# Shaping a minibinder against prefoldin subunit 3

The binder covers one face of a helix and a neighbouring loop on prefoldin subunit 3 from Pancrustacea. This surface mixes aromatic and aliphatic side chains with serines and positive charges.

Target sequence: MEVVELPKLENDQKSYAGIPEAVFVDDVEKYMKDSGNEDSVERVLKNFDEQHSKYRFMEYSMISRKRRLRQQIPDLTKNLEMIKILRDQSEDQETQFLLSEQVFVKTTMPPTKTVCLWLGANVMLEYPLDEAEELLRQNKKSAEVNLRCLEHDQEFLRDQITTTEVNMARVHNYDVKKRQALKASGEDKS

Starting minibinder, 66 residues: GREELMKYLDRLIEEYPEAKEELKLARKFLKDGDPVMVRFALEDAAEDKSLLREPIRVAIELLKSL

The predicted pose of the binder on its target:
């Protein structure tokens, strides 16, 4: 299997899927008192919870897509091997053809110059062997590139989840300090 | 545009009840203006449903055009 290079990320992109970057909160007090946050711990934590849930959804989606690609690539490899076998065939071959569940017919398969490929969506097309090979090779390369991009984006996504969780913990700590300061000042009475 | 994709998702929800919840989620994210989440929800809808592969591919192309 050849080493598959990652495509170049454009401009300032850090992920292939366009995953939003989580921004670490340097100064929690300043952040909380910004006009958009109105010093509301509940509101800020709710917003982080929503973003965290979106990141988790992305994470589960990527696991599913990786699994599909890992199944697809060996199938494409086997199909490419079959094309080679058909190209190298010089004499009639005996084979068994499936007619229905459990019923096979022995037949003689002469050398062929074409194959039919099932392309999905109820489409089957006939191709010369060289064209079928090129299509399958391109599909395999595309799948391998997509798998590499998913691996990169999973690592990137893990960092965003961690940043979000750290931000939430720091806001929680701010809330504790704020409540302690109010109790010490005696303003926490109504 | 966005209206065209919304109408298309509504049709898919009716035509493919087996993916109703996944497609409704994509519709919600589209209303929220979150195209990244729309893309992820659409990919999820197609994961185990081969009949949805082409309709979902069309939906993703419509999303890219926004």
């Amino acid at each position: 299997m050849e080493v598959v290079e990652l495509p170049k990320l454009e401009n300032d992109q850090k992920s292939y899927a366009g995953i939003p970057e989580a921004v670490f909160v340097d100064d929690v007090e300043k952040y909380m008192k910004d006009s958009g946050n109105e010093d509301s711990v509940e509101r800020v934590l709710k917003n982080f919870d929503e973003q965290h849930s979106k990141y988790r959804f992305m994470e589960y989606s990527m696991i599913s897509r990786k699994r599909r690609l890992r199944q697809q690539i060996p199938d494409l490899t086997k199909n490419l091997e079959m094309i080679k076998i058909l190209r190298d065939q010089s004499e009639d071959q005996e084979t068994q053809f499936l007619l229905s569940e459990q019923v096979f017919v022995k037949t003689t398969m002469p050398p062929t110059k074409t194959v039919c490929l099932w392309l999905g969506a109820n489409v089957m097309l006939e191709y010369p062997l060289d064209e079928a090979e090129e299509l399958l090779r391109q599909n395999k390369k595309s799948a391998e590139v997509n798998l590499r991009c998913l691996e990169h984006d999973q690592e990137f996504l893990r960092d965003q989840i961690t940043t979000t969780e750290v931000n939430m913990a720091r806001v929680h700590n701010y809330d504790v300090k704020k409540r302690q300061a109010l109790k010490a000042s005696g303003e926490d009475k109504s | 545009g966005r209206e065209e994709l919304m109408k298309y998702l509504d049709r898919l929800i009716e035509e493919y009840p087996e993916a109703k919840e996944e497609l409704k989620l994509a519709r919600k994210f589209l209303k929220d203006g979150d195209p990244v989440m729309v893309r992820f929800a659409l990919e999820d809808a197609a994961e185990d449903k081969s009949l949805l592969r082409e309709p979902i591919r069309v939906a993703i192309e419509l999303l890219k055009s926004l």

All structures and binding effects here are predicted by a model, not observed in experiments.

At the start, the binder's third helix makes most of the contacts, joined by its second helix and the loop between them. Each design is made from the best so far, called the parent, and compared with it. Target residues are marked as such; all others belong to the binder.

## The second and third helices

Is L42E, at a third-helix leucine with no lasting target contact, an upgrade? No, it is a large predicted downgrade, and the model cannot place the binder reliably. The leucine probably supports the binder's core, where a charge would be costly.

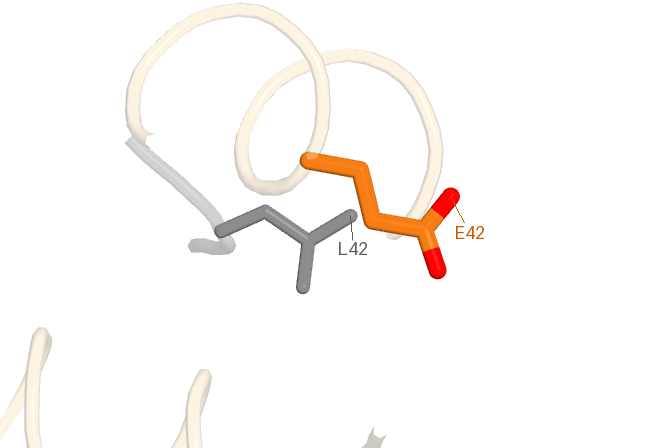
L42E, with the old side chain gray and the new orange; target residues, blue in other close-ups, are too distant to appear. These views use one predicted model apiece and draw its polar contacts as dashes; the description keeps to bonds found in a majority of the models.

Does E22F, at a second-helix glutamate with no steady partner on the target, improve binding? Yes, predicted binding improves, and this design becomes the parent. F22 lies against target F57, while D44 gains packing and a hydrogen bond with target S61. Pairing the two rings likely buries more nonpolar surface.

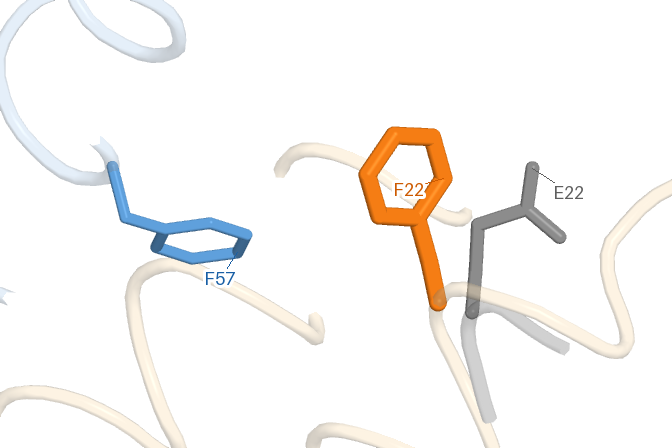
E22F beside target F57.

In the second helix, F22 and L25 rest on target F57, and F29 grazes target K54 and F57. Is complex formation favoured or disfavoured by F22L, L25F and F29L together? Disfavoured in the model, so the parent stays. F25 still meets target F57, but neither new leucine holds a contact. The relocated ring apparently cannot replace the two removed.

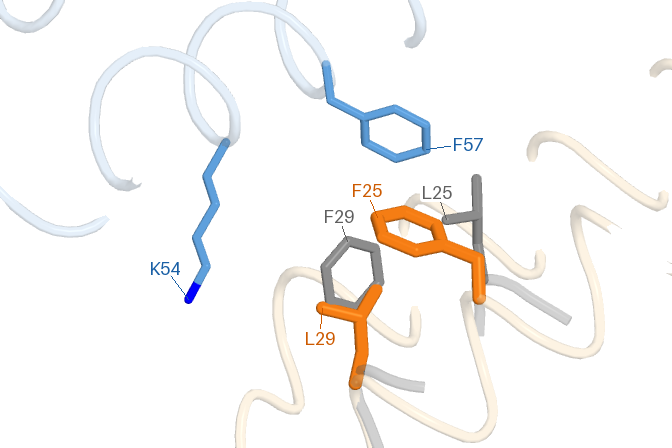
L25F and F29L with target K54 and F57.

## Around target K54, F57 and M58

Is M37D, at a third-helix methionine nestled against target K54, F57 and M58, an upgrade? No, the model sees a severe downgrade and finds no convincing complex. Aspartate is short and charged, and probably cannot cover this greasy patch, even with a lysine nearby.

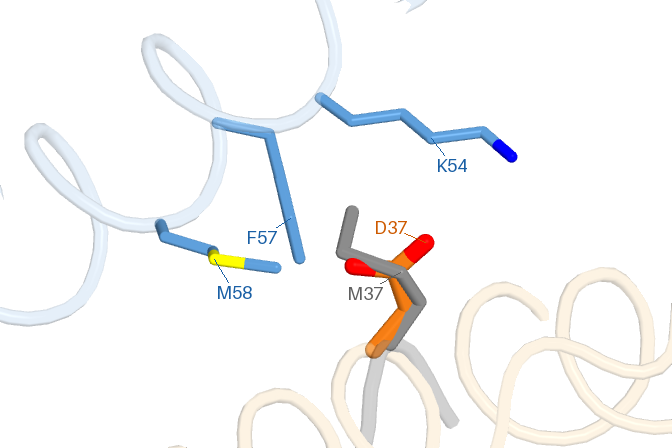
M37D facing target K54, F57 and M58.

Loop residue D34 forms a salt bridge with target K54. Does D34W improve binding? No, it makes predicted binding much worse. Tryptophan touches target K54, F57 and M58, but the binder shifts: E18 reaches target A121 and N122, while L25 and F40 leave target F57. The added bulk and lost salt bridge likely unsettle the fit.

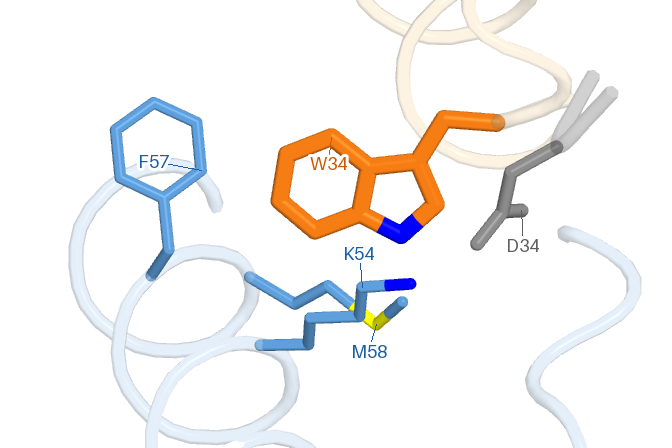
D34W beside target K54, F57 and M58.

F40, in the third helix, sits among target A17, F57, M58, S61 and M62. Does F40Y favour or disfavour complex formation? It strongly disfavours it in the prediction, leaving no dependable binding arrangement. Tyrosine adds only a hydroxyl, which suggests that this pocket lacks room or a partner for a polar group.

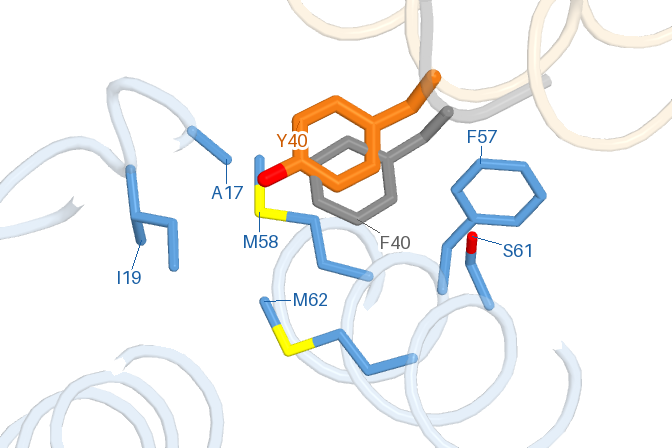
F40Y among target A17, I19, F57, M58, S61 and M62.

Flanking F40, V36 touches target G18 and E43 skims target R65. Is the combination of V36A, F40L and E43D an upgrade? No, it is a major computed downgrade, with the binder's placement uncertain. All three side chains shrink, plausibly leaving gaps, though none can be blamed individually.

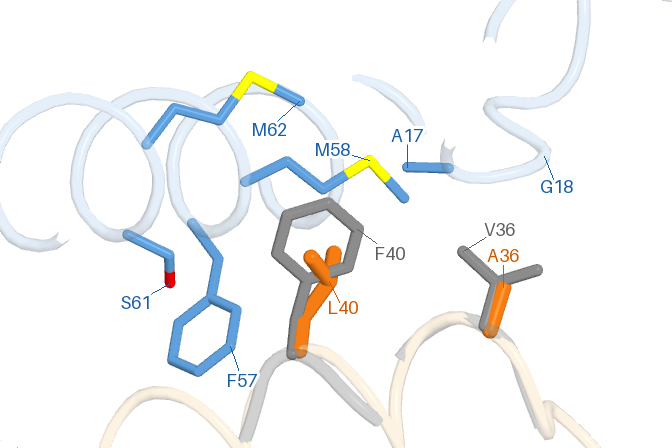
F40L and V36A overlaid on the parent's pose, with target A17, G18, F57, M58, S61 and M62.

## Along the target helix, from K54 to S64

Does D44K, at the third-helix aspartate that hydrogen-bonds to target S61, improve binding? No, modelled binding is worse. Yet lysine lies along target Y60, S61 and S64 and hydrogen-bonds to the last, while F22 and F40 also gain contacts. The contacts do not explain the loss; added positive charge may suit this basic helix poorly.

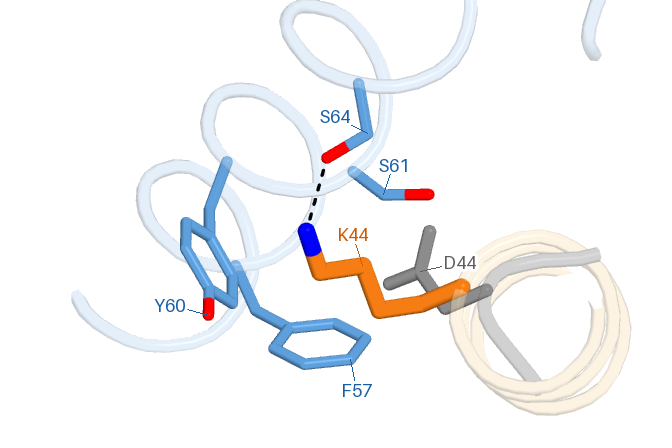
D44K with target F57, Y60, S61 and S64.

F22 meets target F57, V36 meets target G18, and M37 covers target K54, F57 and M58. Is complex formation favoured or disfavoured by F22Y, V36A and M37R? Heavily disfavoured, the model predicts, and no trustworthy complex emerges. Charge at position 37 is a plausible cause, but the other changes may contribute.

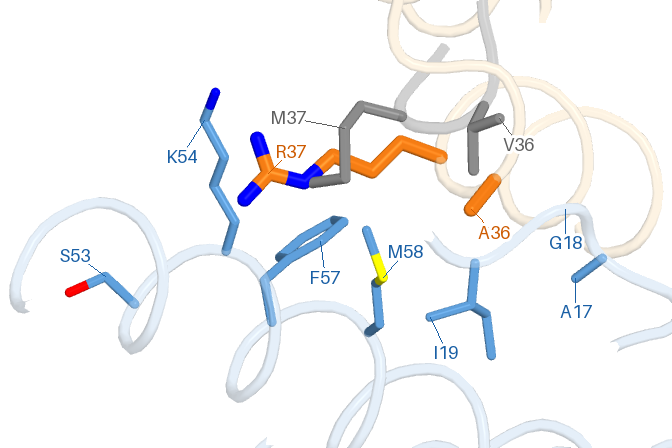
M37R and V36A near target A17, G18, I19, S53, K54, F57 and M58.

Loop residue A19 has no regular target contact, M37 occupies its nonpolar patch, and D44 bonds to target S61. Do A19T, M37Y and D44N make an upgrade? No, a steep predicted downgrade, with no settled position for the binder. A rigid tyrosine may not fit where methionine bends, although this design does not isolate it.

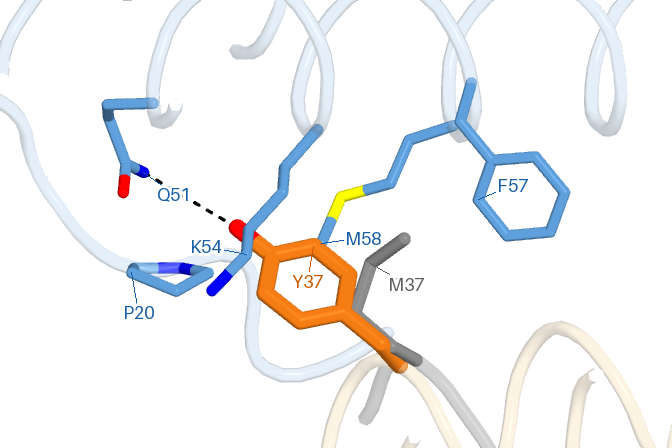
M37Y with target P20, Q51, K54, F57 and M58.

Does M37K alone, replacing the methionine against target K54, F57 and M58, improve binding? No, expected binding is far worse, and the model cannot dock the binder with confidence. Lysine is similarly long and flexible, so its charge is the likely problem. With aspartate also failing, the position appears to need a nonpolar side chain.

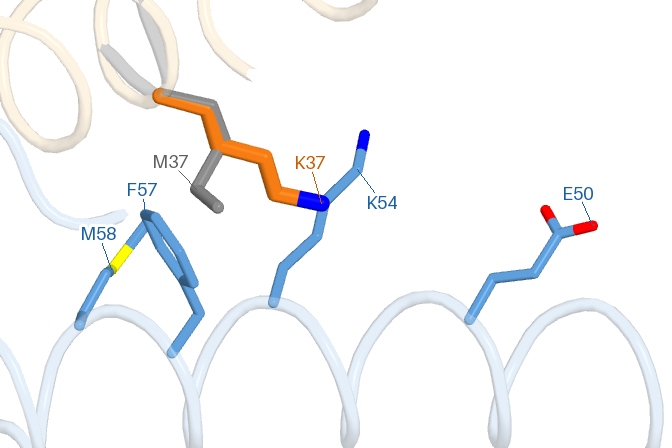
M37K overlaid on the parent's pose, with target E50, K54, F57 and M58.

The parent still carries only E22F, and its D44 bonds to target S61. Is complex formation favoured or disfavoured by D44M? Favoured in the model, and the change is kept. M44 spreads over target F57, Y60, S61 and S64, while E43 gains contact with target R65 and E47 with target S64. Methionine seems to offer lysine's reach without its charge.

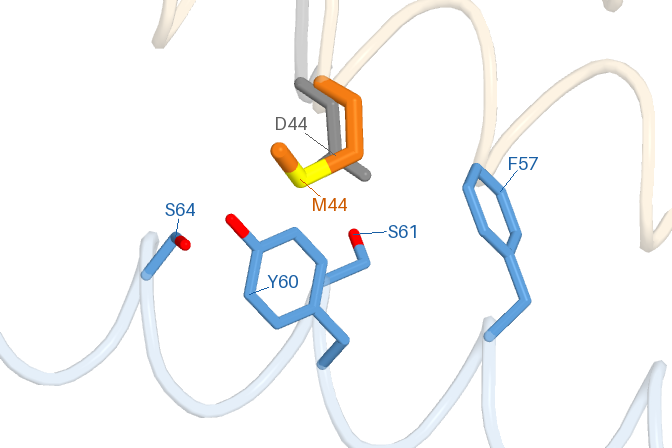
D44M with target F57, Y60, S61 and S64.

## The flanks of the interface

Is L25M, at the second-helix leucine touching target F57, an upgrade? No, a predicted downgrade. M25 keeps that contact, but the binder moves: V36 trades target G18 for target P20, and A41 leaves target F57. Leucine's branched shape may seat the helices better.

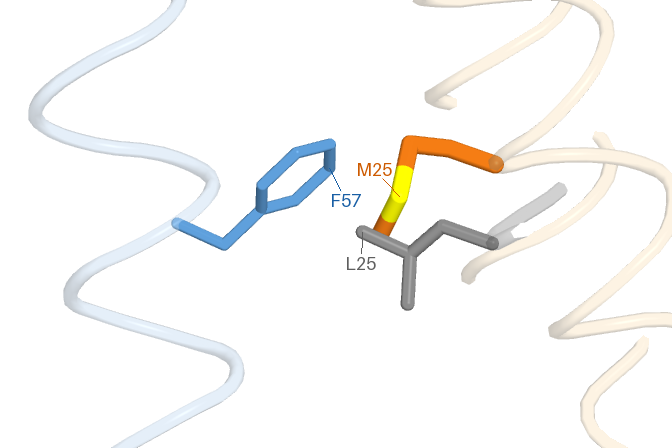
L25M beside target F57.

Does D48K, at a third-helix aspartate without a stable target contact, improve binding? Yes, computed binding improves, making this the parent. K48 has no stable contact either, though R53 in the fourth helix now leans on target R68. The contacts offer no clear explanation, and the effect may be indirect.

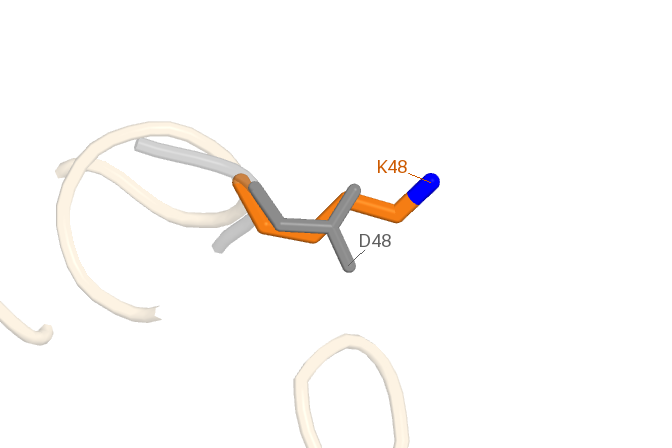
D48K, with no target residue near enough to draw.

F29 only brushes target K54 in this parent. Is complex formation favoured or disfavoured by F29L alone? Strongly disfavoured, by prediction. L29 holds no target contact, M44 loses target S64, and R39 approaches the like-charged target R65. The ring may brace the binder's helices, a role that its light contact would not reveal.

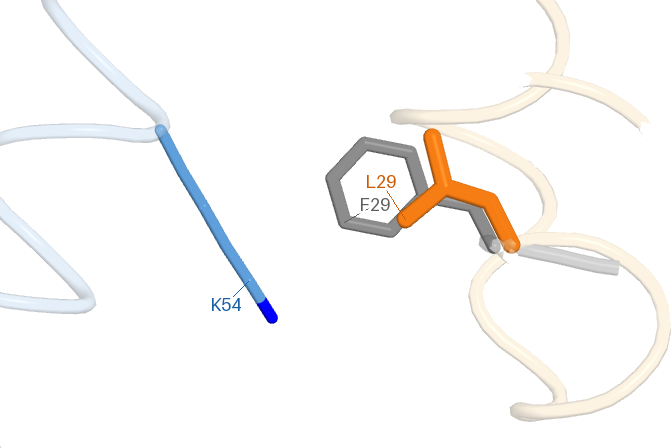
F29L near target K54.

A41 sits against target F57. E47 lies along target S64 and R65 and forms a salt bridge with target R68, which R53 also touches. Are A41L, E47K and R53Y together an upgrade? No, a large modelled downgrade, without a credible bound arrangement. Crowding at position 41 and charge reversal at 47 are both plausible causes, but the three changes cannot be separated.

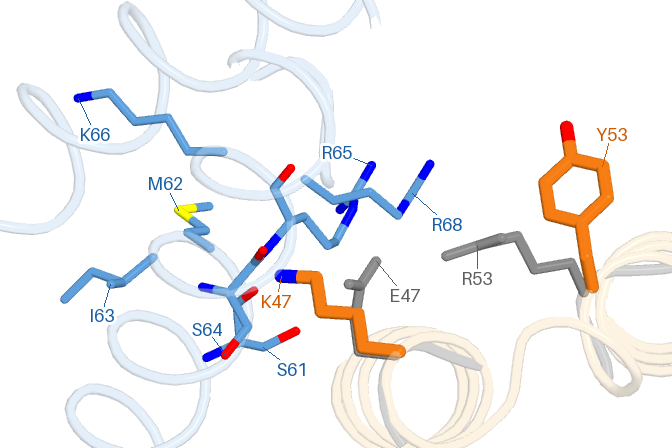
E47K and R53Y overlaid on the parent's pose, near target residues including S64, R65 and R68.

K24 in the second helix, and R39 and L42 in the third, lack persistent target contacts. Do K24E, R39M and L42M improve binding? Yes, according to the model, and all three are kept. M39 reaches target A17, although M44 lets go of target S64. New packing and reduced positive charge may both help, and M42, unlike glutamate, presumably preserves the core. No single change can take the credit.

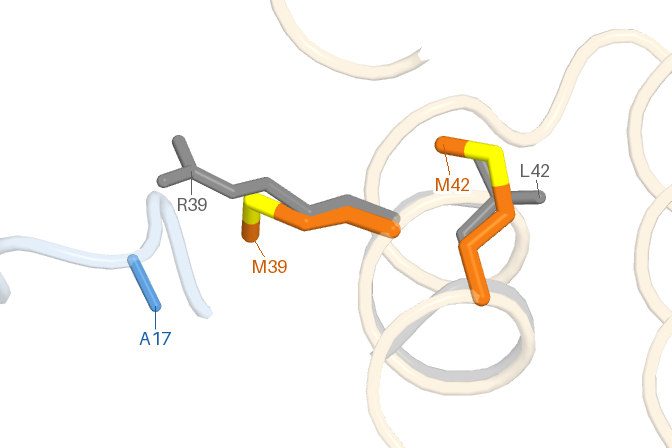
R39M and L42M with target A17.

## The whole interface

This last design is the best overall and is predicted to bind far better than the start, with a confidently modelled interface. It carries E22F, K24E, R39M, L42M, D44M and D48K.

Final sequence: GREELMKYLDRLIEEYPEAKEFLELARKFLKDGDPVMVMFAMEMAAEKKSLLREPIRVAIELLKSL

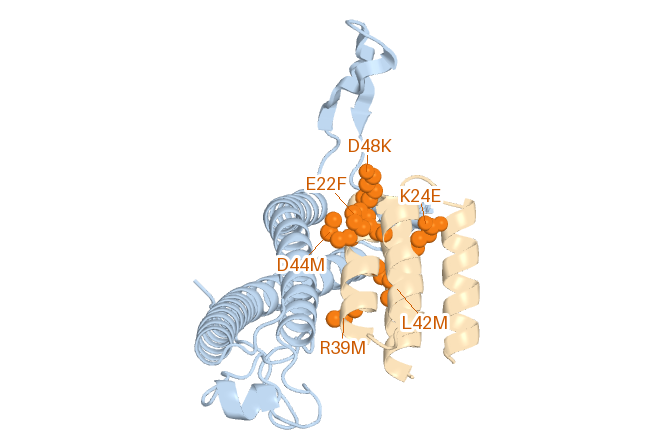
The final complex, with the target pale blue, the binder pale orange and side chains that differ from the start as orange spheres.

The predictions favour a closely fitted nonpolar centre around target F57 and M58: phenylalanine at binder position 40, flexible methionines at 37 and 44, an aromatic ring at 22 and leucine at 25. They also favour keeping F29 and a nonpolar residue at 42. V36 and M39 cover the target's loop and small A41 meets target F57, though none of these is tested alone.

At the edges, the best model pairs acidic D34, E43 and E47 with target K54, R65 and R68, respectively. The predictions argue against charge at 37 or 42, lysine at 44, a hydroxyl on the ring at 40 and a bulky residue at 34.